The target is YigI, a medium/long-chain acyl-CoA thioesterase from Kangiella.

Target sequence: MSSLPQEALHMLGEALVNNIPFNRHIGLTYQTVSEEECVITFDMKPELVGNYIQGILHGGVISSAMDMVGGTMAAVGILHSNPATHLEELQKKIAKLSTIDLRVDFLRPGRGKQFIARAELLRAGKRVAVVRTELRNEEGVQIAVATGSFMVG

Starting minibinder sequence: GETYTERVRVEGRDIEVRFERLSRNRWRVTGTADDGAQVIAEYDENLLSPKIVLFLVLLQFMRGEAEPVQ

The predicted pose of the binder on its target:
Amino acid sequence: MSSLPQEALHMLGEALVNNIPFNRHIGLTYQTVSEEECVITFDMKPELVGNYIQGILHGGVISSAMDMVGGTMAAVGILHSNPATHLEELQKKIAKLSTIDLRVDFLRPGRGKQFIARAELLRAGKRVAVVRTELRNEEGVQIAVATGSFMVG
Amino acid sequence: GETYTERVRVEGRDIEVRFERLSRNRWRVTGTADDGAQVIAEYDENLLSPKIVLFLVLLQFMRGEAEPVQ
């Protein structure tokens, strides 16, 4: 099974992350989309603060970023596992892609200038993909980790 | 019906992707490369965005799964 072309991976990141209106409001953008990992980033801005006294990221923003990078990792898994000749089958699988659950452990305050969410695929099942994600700031401080399950089939 | 066209250069190939509305929510998308190879699909705009469909069409060309025009 050949790897996905880099040009395709870039287009996938644009379509799934950069062009979604909610993601634009947060400021999410892709850095890496590959079969091994997906990475998205966003910058701190006032709209993302949850605890305004401490000036740290809203937990919902953290969860949203981790959900998005996890879902994109699951989408890469769908494409890699299905090199089929029938485009309509791929359309159906992508259309059904949705989060089943996401368990986030918030480890440290969301402080920083830029945040980096990374995902990797733990299991590529026929119907469910399991993804591990983490969020770090620009200094490498681990802010959160999560495991998520995504419907893929 | 309503139509529009995107032109994209992918891996040294020029690909024309034409979207044609078939009904209220249904579209036909046809990608045609300069060598005549085609990808044809239909989609429901309530289930997939045109950007995702464009990506999936272009992916078929990148994987060598487009078919010659007959």
């Amino acid at each position: 099974m050949s790897s996905l072309p880099q040009e395709a991976l870039h287009m996938l990141g644009e379509a799934l992350v950069n062009n979604i209106p909610f993601n634009r409001h947060i400021g999410l953008t892709y850095q890496t989309v590959s079969e091994e990992e997906c990475v998205i980033t966003f910058d701190m801005k006032p709209e993302l603060v949850g605890n305004y006294i401490q000036g740290i990221l809203h937990g919902g923003v953290i969860s949203s970023a981790m959900d998005m990078v996890g879902g994109t990792m699951a989408a890469v898994g769908i494409l890699h596992s299905n090199p089929a000749t029938h485009l309509e089958e791929l359309q159906k699988k992508i259309a059904k892609l949705s989060t089943i659950d996401l368990r986030v452990d918030f480890l440290r305050p969301g402080r920083g200038k830029q945040f980096i969410a990374r995902a990797e695929l733990l299991r590529a099942g026929k119907r469910v993909a399991v993804v591990r994600t983490e969020l770090r700031n620009e200094e490498g401080v681990q802010i959160a980790v999560a495991t998520g399950s995504f419907m893929v089939g | 019906g309503e139509t529009y066209t995107e032109r994209v250069r992918v891996e040294g190939r020029d690909i024309e992707v034409r979207f044609e509305r078939l009904s209220r929510n249904r579209w036909r998308v046809t990608g045609t490369a300069d060598d005549g190879a085609q990808v044809i699909a239909e989609y429901d705009e309530n289930l997939l965005s045109p950007k995702i469909v464009l990506f999936l069409v272009l992916l078929q060309f990148m994987r060598g799964e487009a078919e010659p025009v007959q």

Every structure here is a model, so each effect on binding is a prediction rather than a measurement.

We begin by changing the binder's isoleucine 52 to phenylalanine, and the mutant ranks lower than the starting design. Ile52 sits in the binder's helix, against Ala15 and Leu16 in a target helix. With phenylalanine, the complex cannot be modeled with confidence. A rigid aromatic ring may be too bulky for this spot.

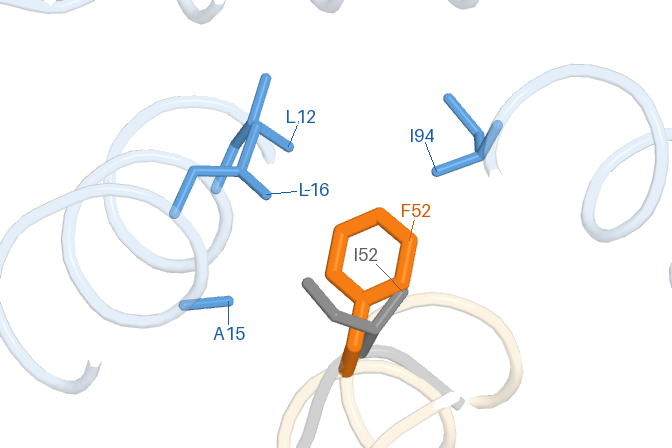
Isoleucine 52 to phenylalanine near the target's Ala15 and Leu16, with the old side chain gray, the new one orange and target residues blue. The close-ups each come from a single predicted structure, whose polar contacts are dashed; only those that persist from model to model count as bonds in the text.

Now take the same isoleucine 52 to glycine. This also underperforms the start in silico, and gives no reliable placement. Glycine has no side chain to cover the target's Ala15 and Leu16, and it tends to loosen a helix; either could explain the drop.

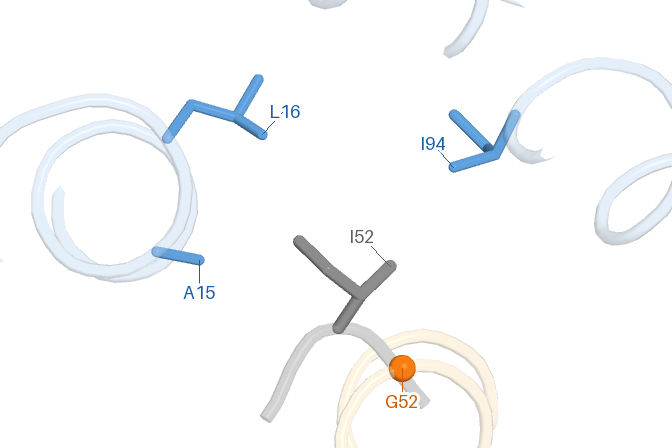
Isoleucine 52 to glycine, with the target's Ala15, Leu16 and Ile94.

Changing the binder's arginine 63 to phenylalanine gives a mutant that ranks lower. This helix arginine hydrogen-bonds to the backbone of the target's Leu79 and Asn82 and rests against Pro83. Phenylalanine cannot donate those bonds, which may be why its binding arrangement is uncertain.

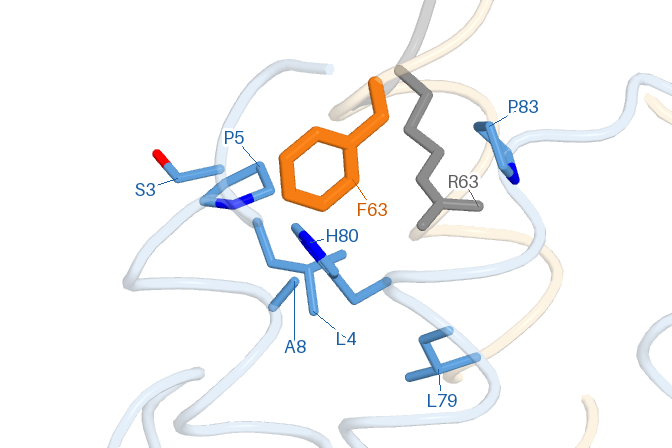
Arginine 63 to phenylalanine, overlaid on the earlier design's pose near the target's Leu79, His80 and Pro83.

With valine 57 to isoleucine, in the binder's helix, the ranking hardly moves. Both side chains only graze the target's Leu87, so the extra carbon seems to find little to do. The starting design remains the running best.

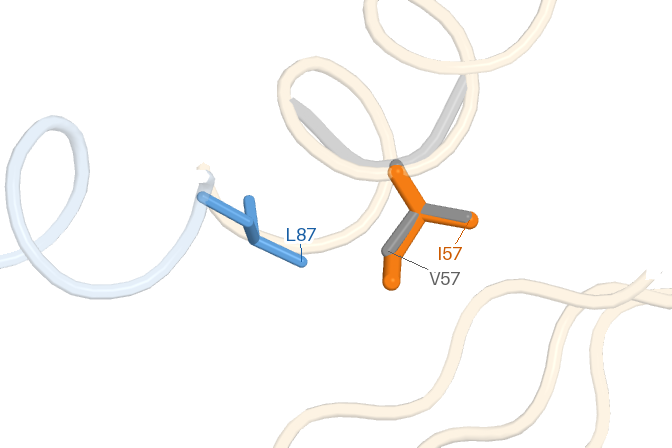
Valine 57 to isoleucine beside the target's Leu87.

Next comes glutamate 65 to leucine, in the loop after the binder's helix, and it ranks far higher. The glutamate only brushed the target's Ala84, whereas leucine settles against both Ala84 and His86. Other binder residues gain contacts too: Val39 with the target's Leu87, Leu56 with Leu90, and Gln60 with His86. A nonpolar side chain is easier to bury than a charged one, and probably helps seat this end of the binder. This mutant becomes the running best.

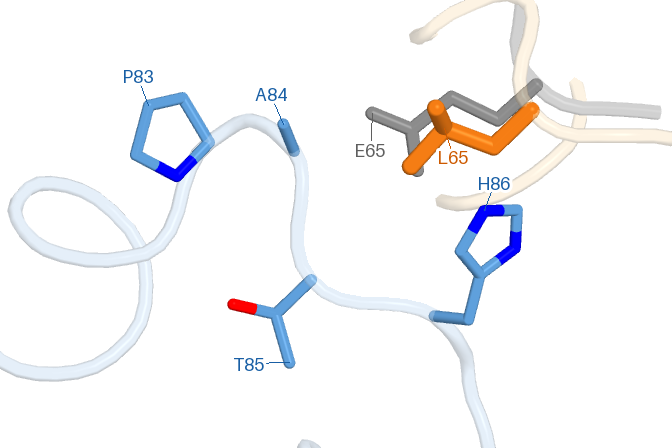
Glutamate 65 to leucine along the target's loop from Pro83 to His86.

On that background, phenylalanine 55 to methionine ranks higher again. Both residues reach from the binder's helix to the same nonpolar patch of the target: Ala8, Met11, Leu12 and Leu79. The binder's Leu54 now meets the target's Met11 and Leu59 meets Pro5, while Met62 leaves Ala8. Perhaps the flexible methionine lets the helix settle more comfortably than the ring did. We carry this replacement forward.

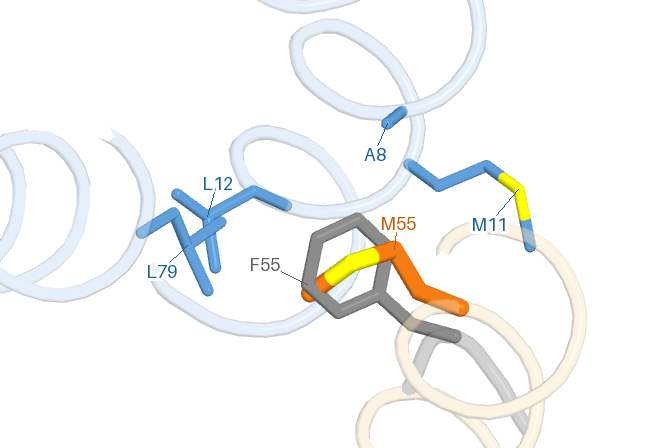
Phenylalanine 55 to methionine among the target's Ala8, Met11, Leu12 and Leu79.

One helical turn along, the binder's leucine 59 to lysine ranks far below the running best. Leucine lies among the target's Leu4, Pro5 and Leu79, and the lysine mutant has no dependable docked structure. Burying a charge in such oily surroundings is likely to be costly.

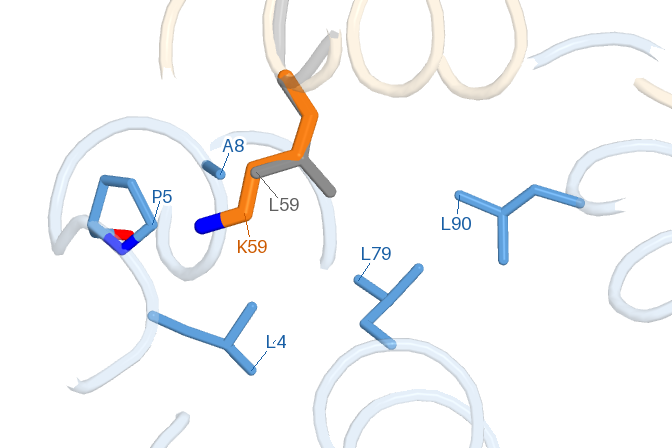
Leucine 59 to lysine, overlaid on the earlier design's pose near the target's Leu4, Pro5 and Leu79.

Replacing the binder's glutamine 60 with tryptophan underperforms by a wide margin in silico. In the running best, this helix glutamine touches the target's His86 and Leu87 and hydrogen-bonds to the backbone of Thr85 and Leu87. Tryptophan lies against all of these residues but makes neither bond. The binder's Leu65 also loses its contact with the target's Ala84 and its backbone bond to His86, and Leu56 leaves Leu87. Added bulk apparently cannot substitute for well-placed hydrogen bonds.

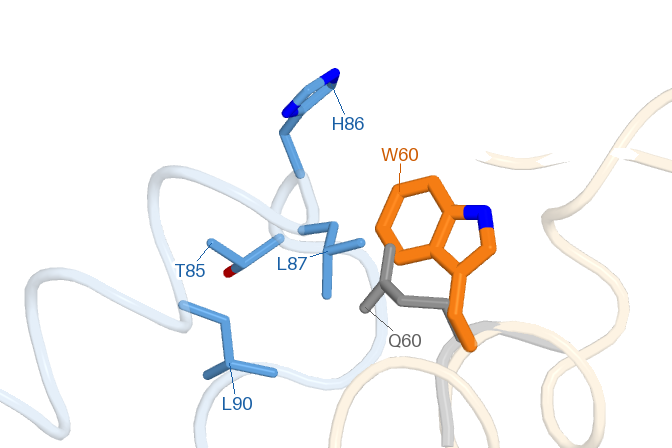
Glutamine 60 to tryptophan beside the target's Thr85, His86 and Leu87.

Back at the binder's position 52, isoleucine to glutamine ranks far lower. Where isoleucine sat firmly against the target's Ala15 and Leu16, glutamine only skims them and Ile94. Farther off, hydrogen bonds vanish between the binder's Gln60 and the target's Leu87, and between Leu65 and His86. A polar amide seems a poor match for this hydrophobic patch.

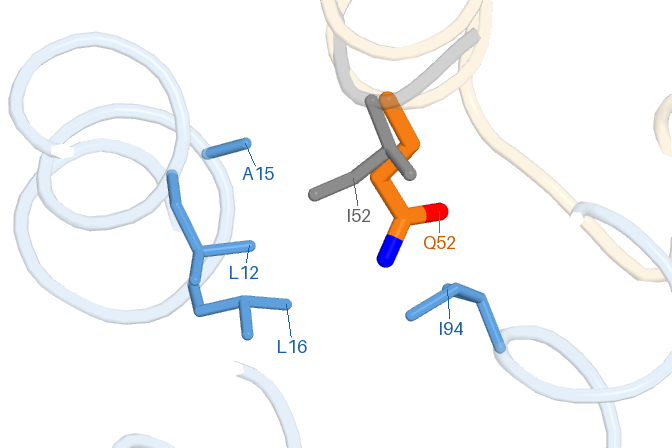
Isoleucine 52 to glutamine near the target's Ala15, Leu16 and Ile94.

Here are two replacements in the binder's loops, leucine 47 to glutamine and leucine 65 to tyrosine. Together they rank far lower. Leu47 touched the target's Ala95, while Leu65 covered Ala84 and His86, and the mutant cannot be placed with confidence. Added polarity at 47 or added bulk at 65 could be responsible; we cannot separate them.

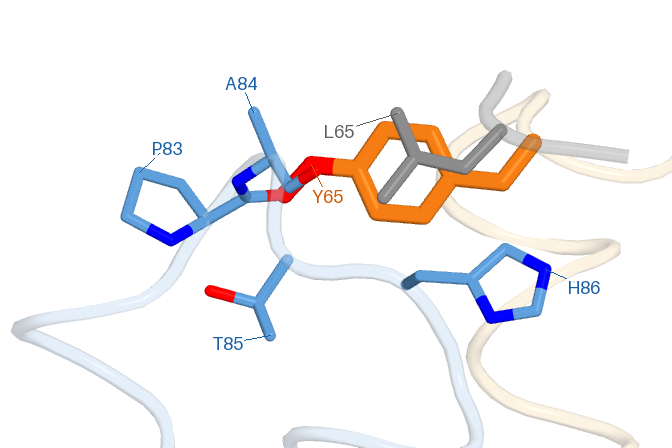
Leucine 65 to tyrosine, with the target's Ala84, Thr85 and His86.

Another mutant combines glutamate 42 to phenylalanine, in a binder strand, with glutamine 60 to arginine. It underperforms heavily in silico. Position 42 keeps its backbone hydrogen bond to the target's Gln91 but loses the one to Glu88. Arg60 still bonds to the target's Thr85 backbone and touches Leu87, but gives up the Leu87 bond and the His86 contact. The binder's Arg63 also lets go of the target's Asn82. The thinner hydrogen-bond network may explain the fall, though neither replacement can be blamed alone.

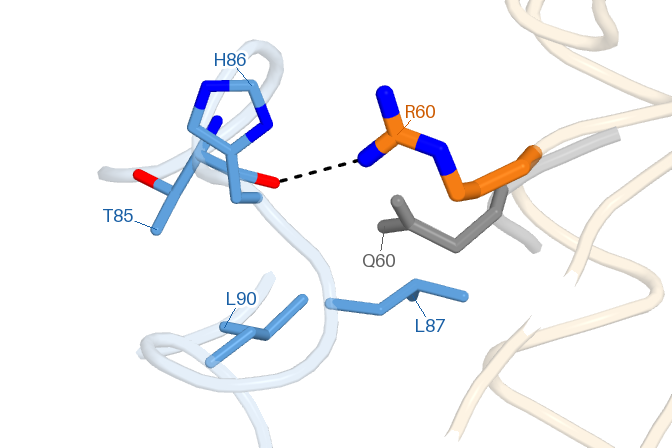
Glutamine 60 to arginine beside the target's Thr85, His86 and Leu87.

What about lysine 51 to glutamate, in the binder's helix? It ranks about level with the running best, which stays in place. Lysine lay against the target's Asn19, and glutamate only just reaches Ala15. Since even a charge reversal is tolerated, that contact probably contributes little.

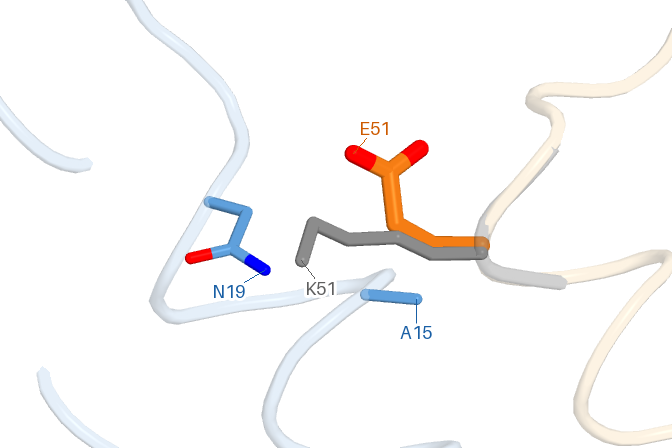
Lysine 51 to glutamate near the target's Ala15 and Asn19.

Now pair isoleucine 52 to leucine with leucine 58 to tyrosine, both in the binder's helix. This mutant outperforms the running best in silico. Leu52 keeps the target's Ala15 and Leu16 and adds Ile94. Tyr58 extends the old contact with the target's Met11 to Glu7 and Ala8, although the binder's Leu56 slips off Leu87. Both replacements broaden the surface covered, a plausible source of the gain, but the credit belongs to the pair. Both enter the new running best.

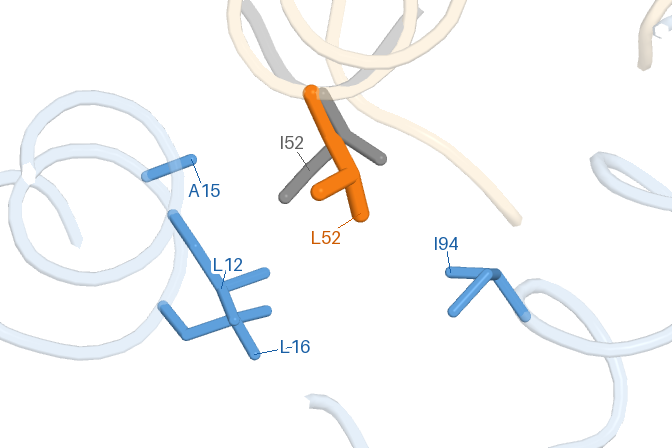
Isoleucine 52 to leucine among the target's Ala15, Leu16 and Ile94.

From there, the binder's tyrosine 58 to serine together with leucine 65 to asparagine ranks lower. Little Ser58 retains only the target's Met11. Asn65 hydrogen-bonds to the backbone of the target's Pro83, but abandons Ala84 and His86, and the binder's Gln60 loses its His86 contact and Leu87 bond. Some new contacts form along the helix, yet they apparently do not make up for the lost coverage.

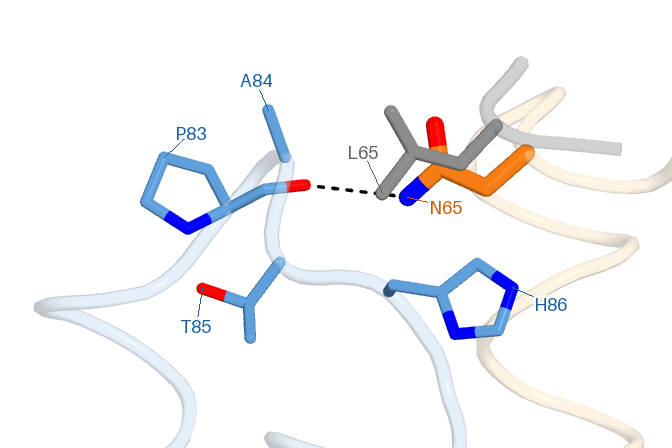
Leucine 65 to asparagine along the target's loop from Pro83 to His86.

When the binder's leucine 56 goes to lysine, the mutant ranks far lower. This helix leucine rests against the target's Leu90 and Gln91; with lysine, the model finds no trustworthy arrangement. The site probably needs a snug nonpolar side chain and has no use for a charge.

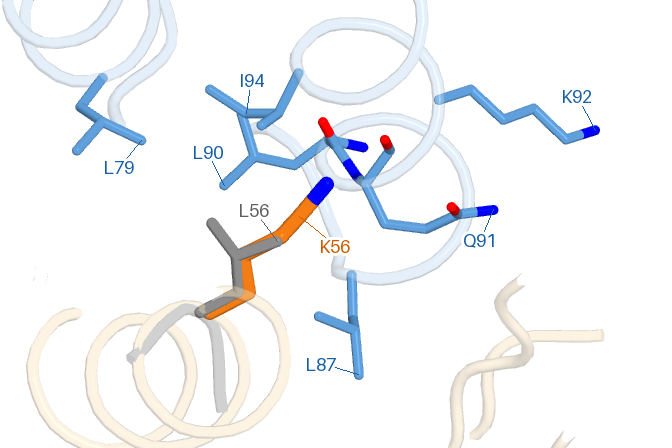
Leucine 56 to lysine, overlaid on the earlier design's pose near the target's Leu87, Leu90 and Gln91.

Combining the binder's leucine 56 to alanine with glutamate 42 to phenylalanine also underperforms badly in silico. The docking is again uncertain. Alanine is likely too short to fill the space by the target's Leu90 and Gln91, but the replacement at 42, whose backbone bonded to Glu88 and Gln91, may contribute as well.

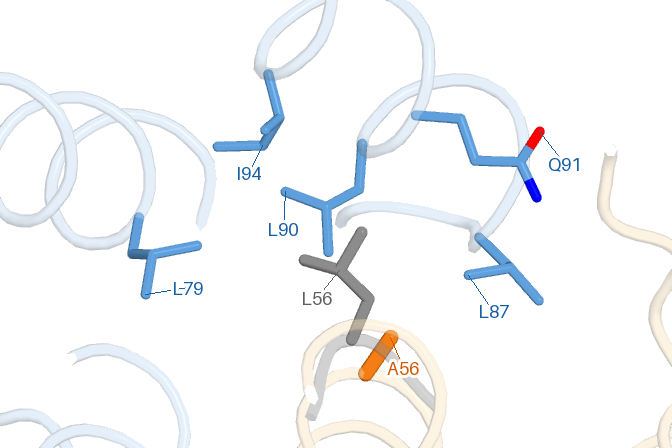
Leucine 56 to alanine, with the target's Leu87, Leu90 and Gln91.

Consider alanine 41 to isoleucine, in a binder strand, along with leucine 59 to methionine. The result ranks far lower. Ile41 keeps the target's Leu87 but loses Glu88, while Met59 keeps Pro5 and trades Leu4 and Leu79 for Ala8. The binder's Val39 also leaves the target's Leu87, and Glu42 loses its bond to Glu88. Both replacements are hydrophobic, so shape is the likelier problem, perhaps with isoleucine pushing the strand away.

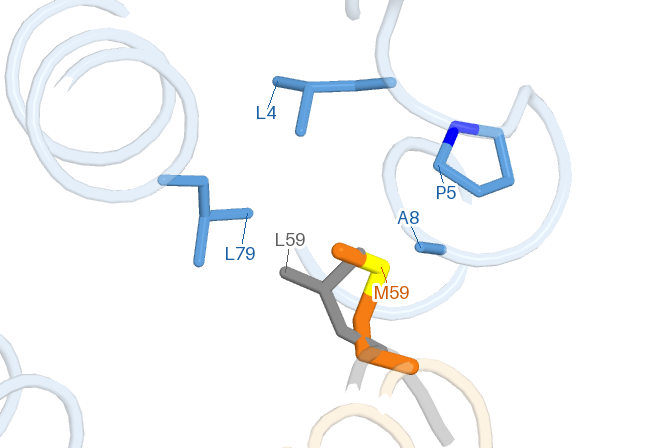
Leucine 59 to methionine among the target's Leu4, Pro5, Ala8 and Leu79.

A mutant carrying the binder's valine 29 to tryptophan and tyrosine 58 to histidine ranks far below the running best. From its strand, Trp29 makes real contact with the target's Leu87, which valine hardly reached. His58 holds the target's Glu7 and Met11 but not Ala8. Meanwhile the binder's Glu42 loses its bond to the target's Glu88, Leu52 leaves Ile94, and Leu54 leaves Met11. A local gain may come at the expense of the overall fit, though either replacement could be the cause.

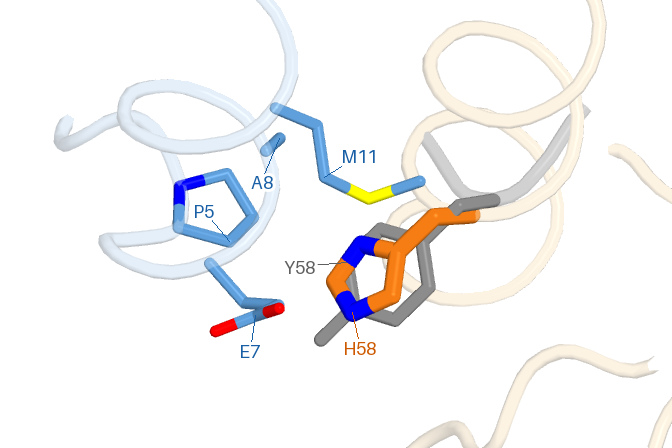
Tyrosine 58 to histidine near the target's Glu7, Ala8 and Met11.

Changing tyrosine 43 to serine, in a binder strand, underperforms in silico. Both residues merely graze the target's Gln91, so direct contacts do not explain it. Backbone bonds are lost from the binder's Glu42 to the target's Glu88 and from Leu65 to His86, although Leu56 regains Leu87. The tyrosine might support the binder's own fold.

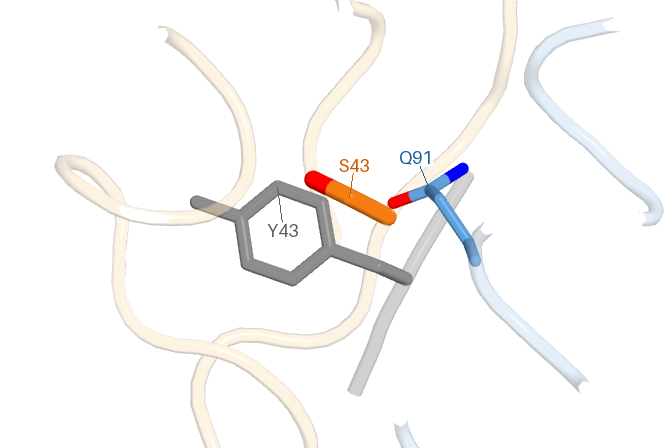
Tyrosine 43 to serine beside the target's Gln91.

The best design overall therefore carries glutamate 65 to leucine, phenylalanine 55 to methionine, isoleucine 52 to leucine and leucine 58 to tyrosine. It ranks far higher than the start, and its interface is predicted with confidence.

Final sequence: GETYTERVRVEGRDIEVRFERLSRNRWRVTGTADDGAQVIAEYDENLLSPKLVLMLVYLQFMRGLAEPVQ

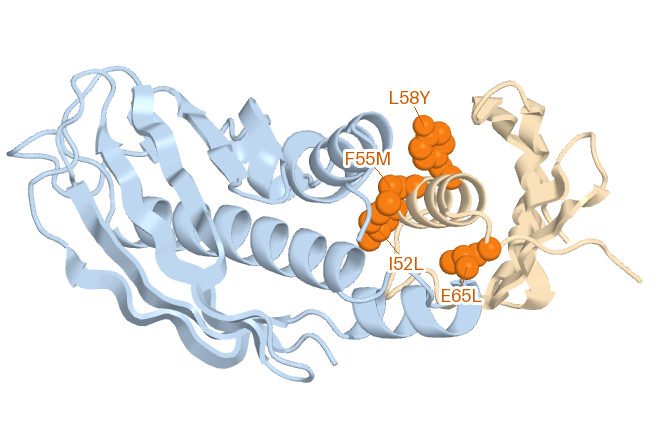
The whole final complex, with the target pale blue, the binder pale orange and the side chains that differ from the start as orange spheres.

So what does YigI want from a binder? The predictions favor a helix with a well-fitted hydrophobic face. On the binder, that means Leu52 against the target's Ala15, Leu16 and Ile94; Met55 against Ala8, Met11, Leu12 and Leu79; Leu56 against Leu90 and Gln91; and Leu59 against Leu4, Pro5 and Leu79. The binder's Tyr58, favored in combination with Leu52, spreads over the target's Glu7, Ala8 and Met11.

Around the target's stretch from Leu79 to Leu87, the predictions favor hydrogen bonds to the backbone, supplied by the binder's Gln60 and Arg63, with a nonpolar Leu65 covering the target's Ala84 and His86. They also favor keeping the binder's strand from Ala41 to Tyr43 as it is, with the Glu42 backbone bonded to the target's Glu88 and Gln91. Binder positions 51 and 57 look more forgiving.

What they disfavor on the binder is lysine at 56 or 59, an aromatic, polar or absent side chain at 52, and aromatic rings in place of the hydrogen-bond donors at 60 and 63.